Target, a DUF7848 domain-containing protein from Streptomyces: MAAWLLTPDRTGSEAIYEVECTSCLAGSGPADDDDGPAVWALRHARQTGHTGFRRIVTDFQRALAAD

Starting antibody Fv: VH: EVQLVESGGGLVQPGGSLRLSCATSGFDFKYFGMSWVRQPPGKALEWLGFIGDIYQGGTTEYSASVKGRFSISRDNSQSILYLQMNTLRAEDSATYYCARSFTKRGPFRYWGQGTSVTVSS VL: DIVMTQSPSSLAVSAGEKVTMSCKSSQSVYYESSENNLLAWYQQKPGQSPKLLIYWADILASGVPDRFTGSGSGTDFTLTINGVQAEDLAVYYCKQSHTLYTFGGGTKLELK

Predicted structure:
């Protein structure tokens, strides 16, 4: 059985970032950097008093056969 | 590093057709929406159209200025974006850019260097 | 269609000055589903492609100097450059992404 490696996909982009409030399930929407979702979470907490967030980070991997 | 490279520009007569290509690398193309934007010499940027990613089913949206004359397609296996321009007019003369927009509501994070199209008799 | 109006069309300032430019939309660009103003600012230096400066009205894109500040909401937006430098000579465009995409007409920044 050939060996396989699960590696970061070099053709994949930067990670995709999103936050979702765990109290009301409102979310920032996806961004291709972390700054927008982080600011969104802080503003949401200020406006609503909700302080819990799920941080969602999507990156991409590729399985390569080791030769 | 993300790269977008437009090609296929040139001189074309009014009423003619031209197909532009945007070769992409450095990101997983099929998961990103893409747009075409043009800029006539000395004038403002004008968005032309968007094509969605694999999750959006590759749906297209067009500006009113080009709807019915231009069509956007993509080859996800080769990571190439296309713009087919038909029934070209003098006012279509511009530098044409491709841009990565992730979602149909996203900012245009990466831009190509542009390719020039001149529509002249 | 949402029309984007930028003002002034051009301005000239000295290095080190504070610059403010306006972008107004014909309709709100606030997107309730994501609680965001879907407005971005782009810089285009002479002979170059546009560069993203700001998204969601006031989020600075990675690698952009902090002298750039976005503000506003709904229909009225402002780009501020606090301490203009020579490399800031460019045309600045706002763009809405609430309903399709619309660019403003641009504001040309010149140095005296």

The site spans the target's loops at Asp9–Glu14 and Ala26–Asp33, the helix from Asp35 to His44, and Ile16, Phe60 and Arg62. Binder residues carry a VH or VL label and are numbered sequentially along each chain; unlabelled residues are the target's. All structures and changes in binding described here are computed, not measured.

With VL S34N, predicted association with the target improves. The original CDR-L1 serine makes a backbone hydrogen bond to Trp40. Asparagine keeps it, hydrogen-bonds to the Gly27 backbone and packs on Ser28 and Gly29, so its longer polar side chain probably suits this exposed loop. The variant becomes the current lead.

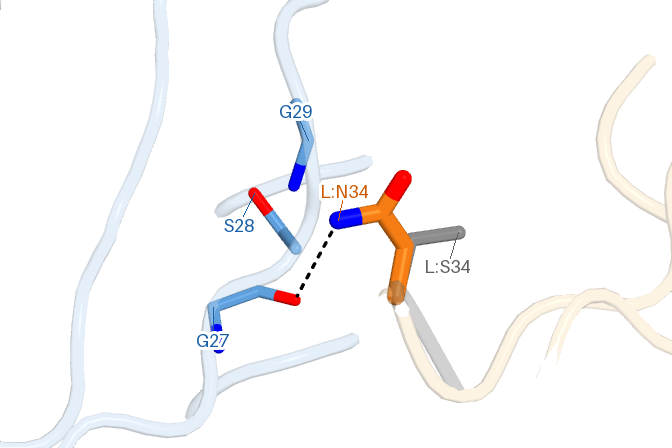
VL S34N beside Gly27, Ser28 and Gly29, with the old side chain gray, the new one orange and target residues blue. Here and below, any dashes link polar atoms that lie close in one sampled model; only those that persist from model to model count as bonds in the text.

Computationally, the binder carrying VL Y55R binds far less favorably than the current lead. The framework tyrosine lies against Asp33 and Gly36 and hydrogen-bonds to both. The variant cannot be placed reliably on the target. Arginine might seem a good partner for Asp33, but it probably cannot replace the ring's packing.

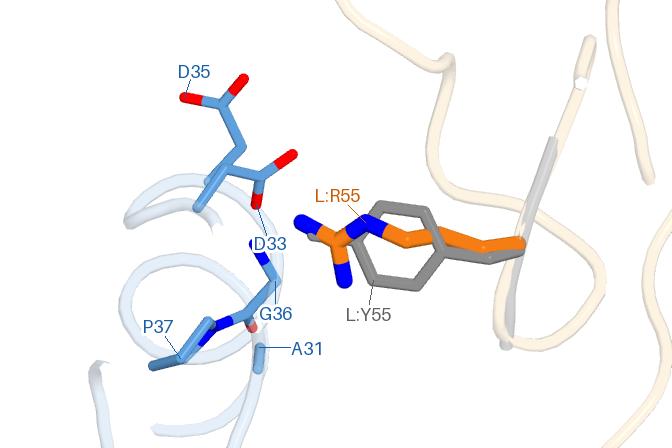
VL Y55R laid onto the earlier design's pose, near Asp33, Asp35 and Gly36.

The VL N34L+E35M variant is predicted to bind much more weakly. Its pose is uncertain. Both side chains turn hydrophobic, giving up polar groups where the current lead hydrogen-bonds to Gly27 and His44, though the loss cannot be assigned to either mutation.

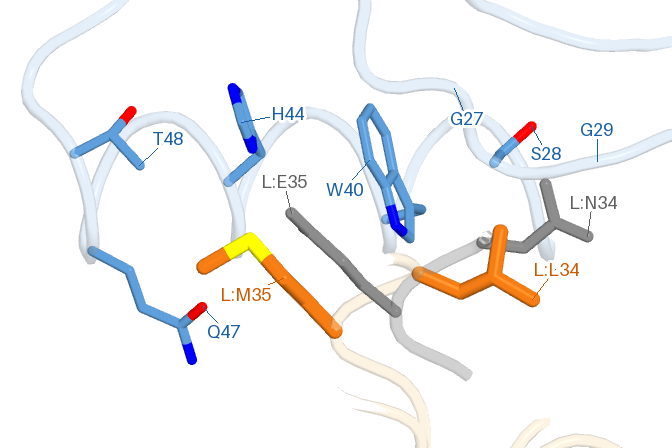
VL N34L+E35M near Gly27, Ser28, Trp40 and His44.

Swapping in VH Y31H leaves an about equally good binder in the model. In CDR-H1, histidine packs on Phe60 as tyrosine does, suggesting that either ring serves. VL Asn34 loses its Gly29 contact, and the mutation is set aside.

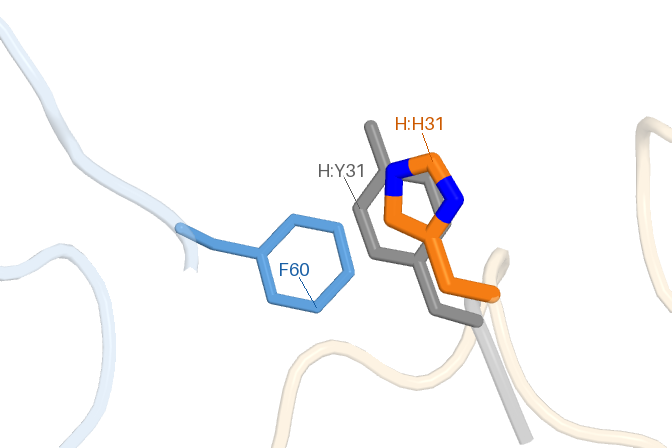
VH Y31H next to Phe60.

For VL Y55N+I59Q, the predicted binding verdict is much worse. No dependable pose emerges. The pair removes both the tyrosine ring and the CDR-L2 isoleucine that packs on Asp35, Gly36 and Val39. Flexible amides are probably poor cover for this end of the helix.

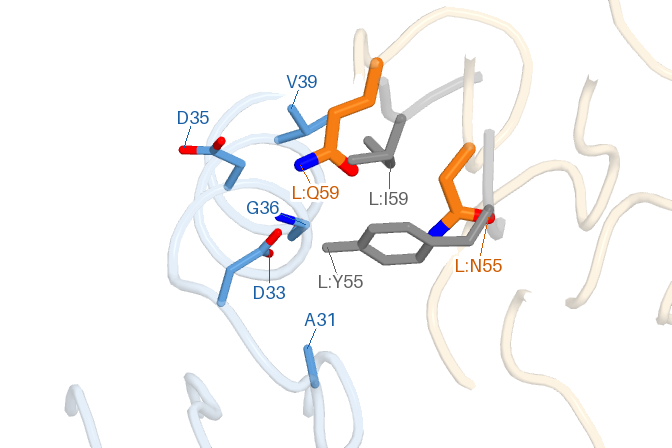
VL Y55N+I59Q around Asp33, Asp35, Gly36 and Val39.

With VH F102E + VL D58S, modelled association deteriorates sharply. In the current lead, VH Phe102 of CDR-H3 packs on Ile16, Pro30, Ala31 and Asp32, while VL Asp58 forms a salt bridge with Arg43. The variant has no reliable pose. Putting charge on a largely nonpolar patch, losing the bridge, or both could be responsible.

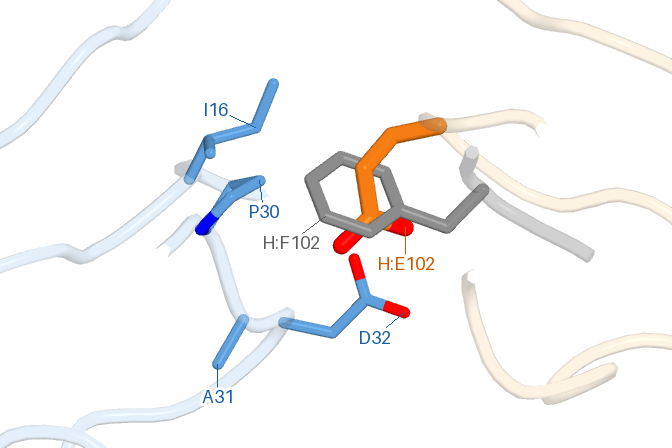
VH F102E near Ile16, Pro30, Ala31 and Asp32.

The binder carrying VL E35D is computed to bind comparably to the current lead. Glutamate packs on Trp40 and hydrogen-bonds to His44, whereas the shorter aspartate only grazes Trp40 and Gln47. VH Arg109 gains packing on Asp33. The His44 bond appears dispensable, but glutamate stays.

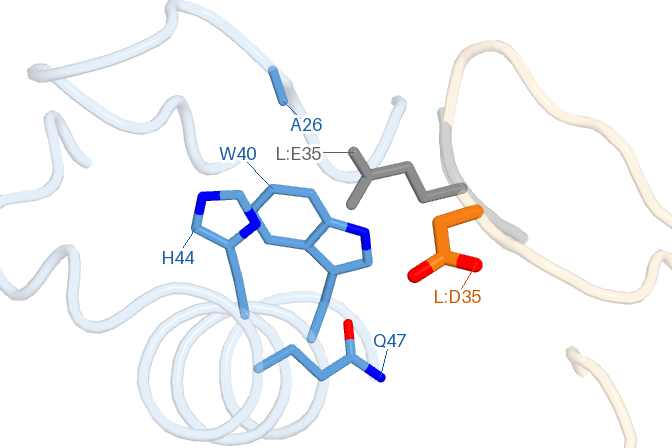
VL E35D near Trp40, His44 and Gln47.

The VL Y55T variant binds far more weakly in the prediction. It yields no trustworthy pose. Threonine retains a hydroxyl, but the small, branched side chain presumably cannot cover Asp33 and Gly36 as the ring does.

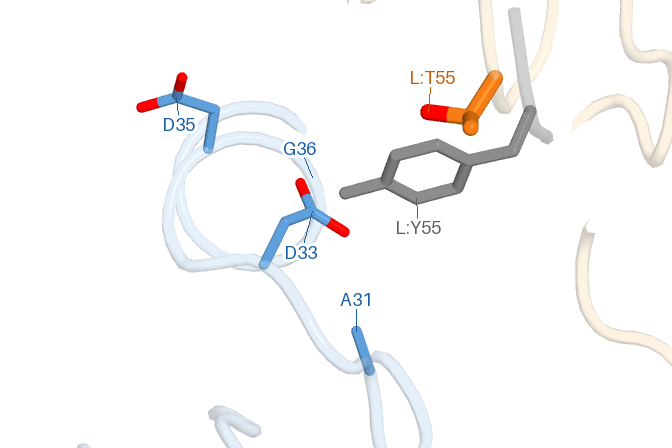
VL Y55T near Ala31, Asp33 and Gly36.

Swapping in VH D28A + VL S33K gives a stronger predicted binder. VH Asp28 sits close to the like-charged Asp9; alanine removes that repulsion and packs on Phe60. VL position 33 only brushes Gly27 before and after, and VL Asn34 loses its Gly29 contact. The VH change is the likelier cause, though it is not tested alone. Both mutations enter the current lead.

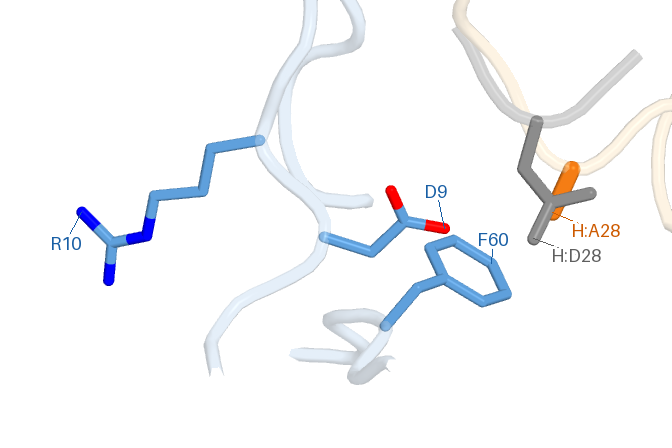
VH D28A near Asp9, Arg10 and Phe60.

With VH F32Y + VL N34R, the computed verdict is a large loss of binding. VH Phe32 packs on Ile16 and Phe60, but tyrosine only skims Glu14 and Ile16, perhaps because its hydroxyl suits the nonpolar patch poorly. VL Arg34 keeps the Trp40 backbone bond and packs on Gly29, yet loses Gly27 and Ser28. Neighboring VL rings also lose contacts with Ala31 and Gly29. Either mutation could be at fault.

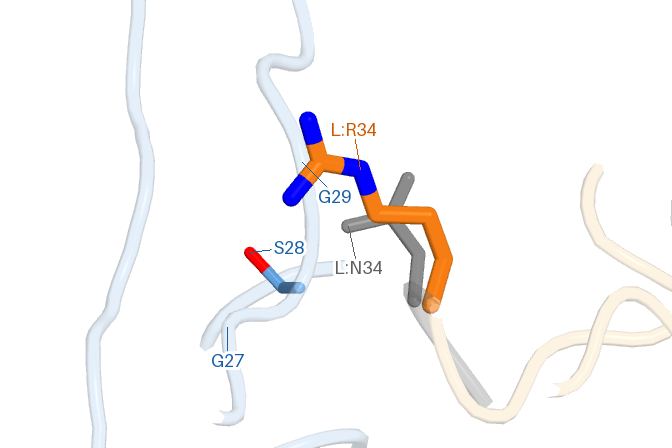
VL N34R beside Gly27, Ser28 and Gly29.

With VL Y55L+L60I, predicted association falls steeply. The pose is unresolved. VL Leu60 hardly reaches Asp35, so suspicion falls on losing the tyrosine that covers Ala31, Asp33 and Gly36. Hydrophobic bulk alone seems insufficient there.

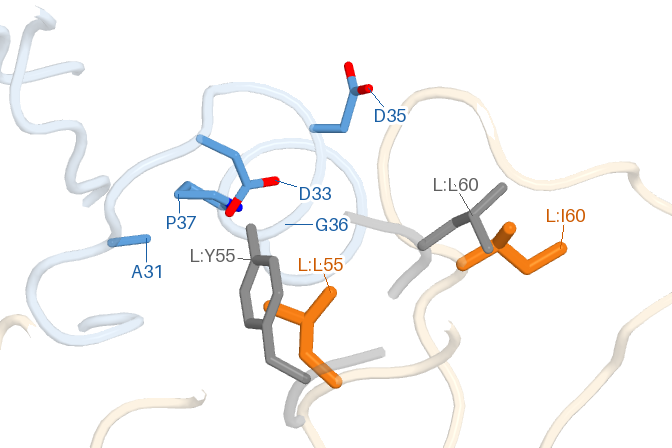
VL Y55L+L60I near Ala31, Asp33, Asp35 and Gly36.

Computationally, the binder carrying VH G26Y + VL Y55W binds less favorably than the current lead. VH position 26 goes from light contact with Thr11–Ser13 to a backbone hydrogen bond with Thr11, and VH Phe102 gains packing on Asp32. Tryptophan keeps the tyrosine's packing but not its hydrogen bonds, while VL Trp56 loses Gly29. The larger ring may fit less well, though replacing the glycine could also cost.

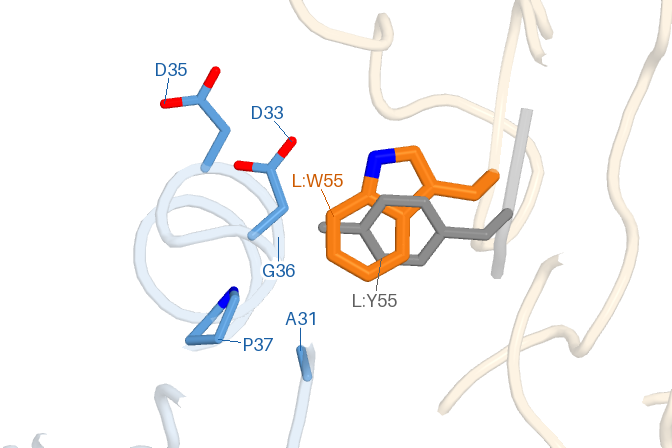
VL Y55W near Ala31, Asp33, Gly36 and Pro37.

The VH Y31H+G52A variant is predicted to bind more tightly. Histidine again packs on Phe60, and position 52 in CDR-H2 has no persistent target contact as either residue. VH Ala28 gains packing on Asp9, and VL Asn34 regains Gly29. Since Y31H alone was neutral in an earlier lead, alanine may help indirectly, but the contacts do not show how. Both are carried forward.

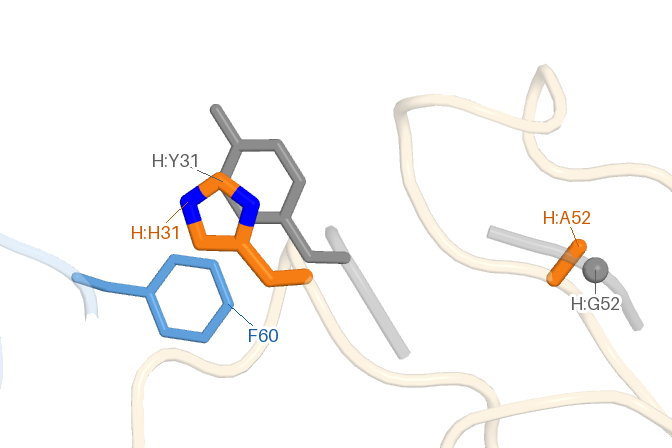
VH Y31H+G52A, with Phe60 drawn from the target.

Swapping in VH K30E+F102L makes a stronger binder in the model. VH Lys30 has no steady contact, whereas glutamate forms salt bridges with Arg10 and Arg62, despite lying near Asp9. Leucine preserves the packing on Ile16 and Pro30 and also reaches Ala31. Charge pairing is a plausible source of the gain, though the mutations are not separated. This becomes the current lead.

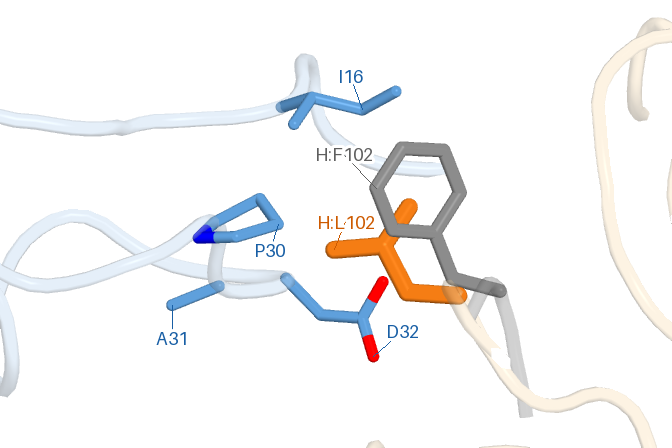
VH F102L against Ile16, Pro30 and Ala31.

For VH T103N, the predicted verdict is steady binding. Both side chains scarcely touch Pro30, and VH Leu102 picks up Asp32. This CDR-H3 position seems peripheral, and threonine stays.

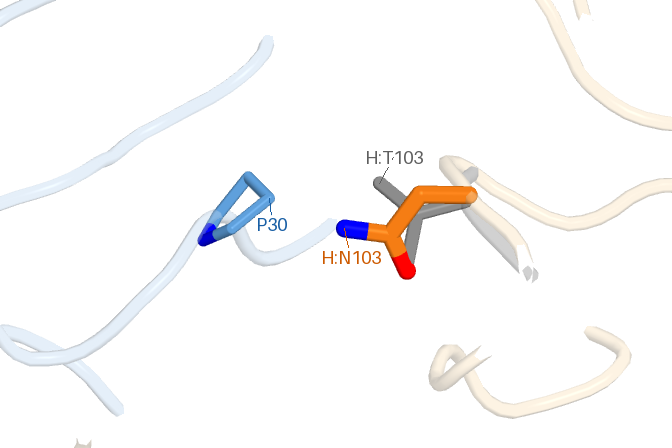
VH T103N near Pro30.

With VH F27M+T103I, modelled association holds. Methionine, like phenylalanine, makes only glancing contact with Arg10 and Ser13. Isoleucine packs on Pro30 more fully than threonine, without evident benefit. Neither is kept.

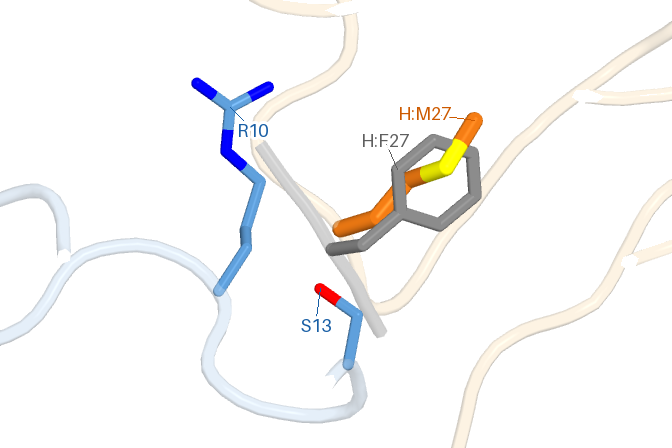
VH F27M near Arg10 and Ser13.

The binder carrying VL T99D is computed to bind much like the current lead. Neither residue at this CDR-L3 position makes lasting contact with the target, which probably explains why the added charge matters little. It is not adopted.

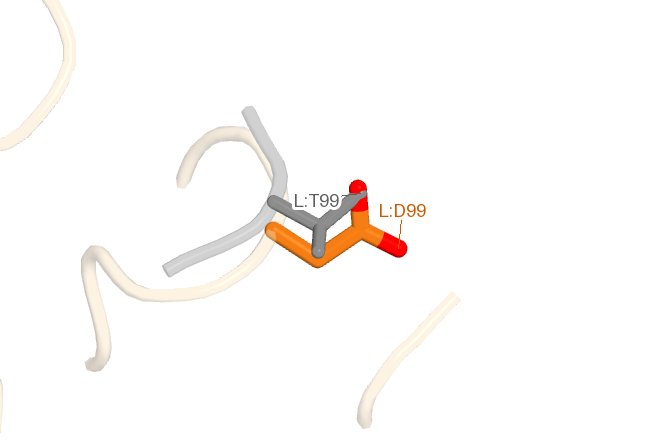
VL T99D, with no target residue close enough to draw.

The VL Y55F+L60V variant and the current lead are predicted to bind about the same. Phenylalanine still packs on Asp33 and Gly36, but loses Ala31 and the hydrogen bonds. Valine gives up a marginal Asp35 contact, and VL Trp56 loses Gly29. This suggests that the ring at VL 55 matters more than its hydroxyl. The current lead is unchanged.

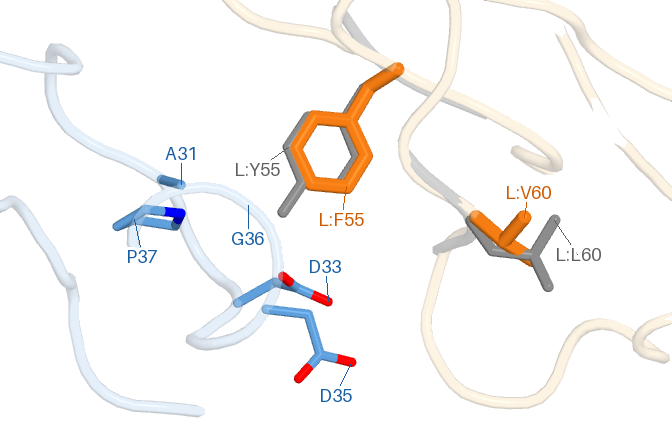
VL Y55F+L60V near Ala31, Asp33, Asp35 and Gly36.

The best design carries VH D28A+K30E+Y31H+G52A+F102L and VL S33K+S34N. It has a confidently modelled interface and is predicted to bind far better than the starting Fv.

Final sequence: VH: EVQLVESGGGLVQPGGSLRLSCATSGFAFEHFGMSWVRQPPGKALEWLGFIADIYQGGTTEYSASVKGRFSISRDNSQSILYLQMNTLRAEDSATYYCARSLTKRGPFRYWGQGTSVTVSS VL: DIVMTQSPSSLAVSAGEKVTMSCKSSQSVYYEKNENNLLAWYQQKPGQSPKLLIYWADILASGVPDRFTGSGSGTDFTLTINGVQAEDLAVYYCKQSHTLYTFGGGTKLELK

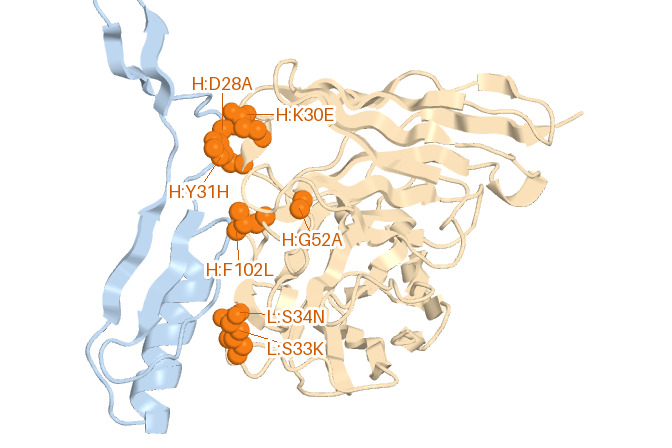
The final complex, with the target pale blue, the binder pale orange and side chains that differ from the start as orange spheres.

Against this target, the predictions favor tyrosine or phenylalanine at VL 55, lying on Asp33 and Gly36. Variants with a nonaromatic residue there all fare far worse. Beside it, the best design retains VL Trp56 and VL Ile59 on the loop and helix, and VL Asp58 opposite Arg43. Asparagine is favored at VL 34 for the Gly27–Gly29 loop, and either acidic residue serves at VL 35.

On VH, the predictions favor nonpolar side chains at 32 and 102 over Ile16, and a ring at 31 against Phe60. Charge placement appears to be local: a small neutral residue at VH 28 near Asp9, glutamate at VH 30 within reach of Arg10 and Arg62, and the retained VH Arg100 opposite Asp32. They argue against combinations that add polarity to the nonpolar contacts or strip it from CDR-L1, and show no benefit from the mutations tried at VH 27, VH 103 or VL 99.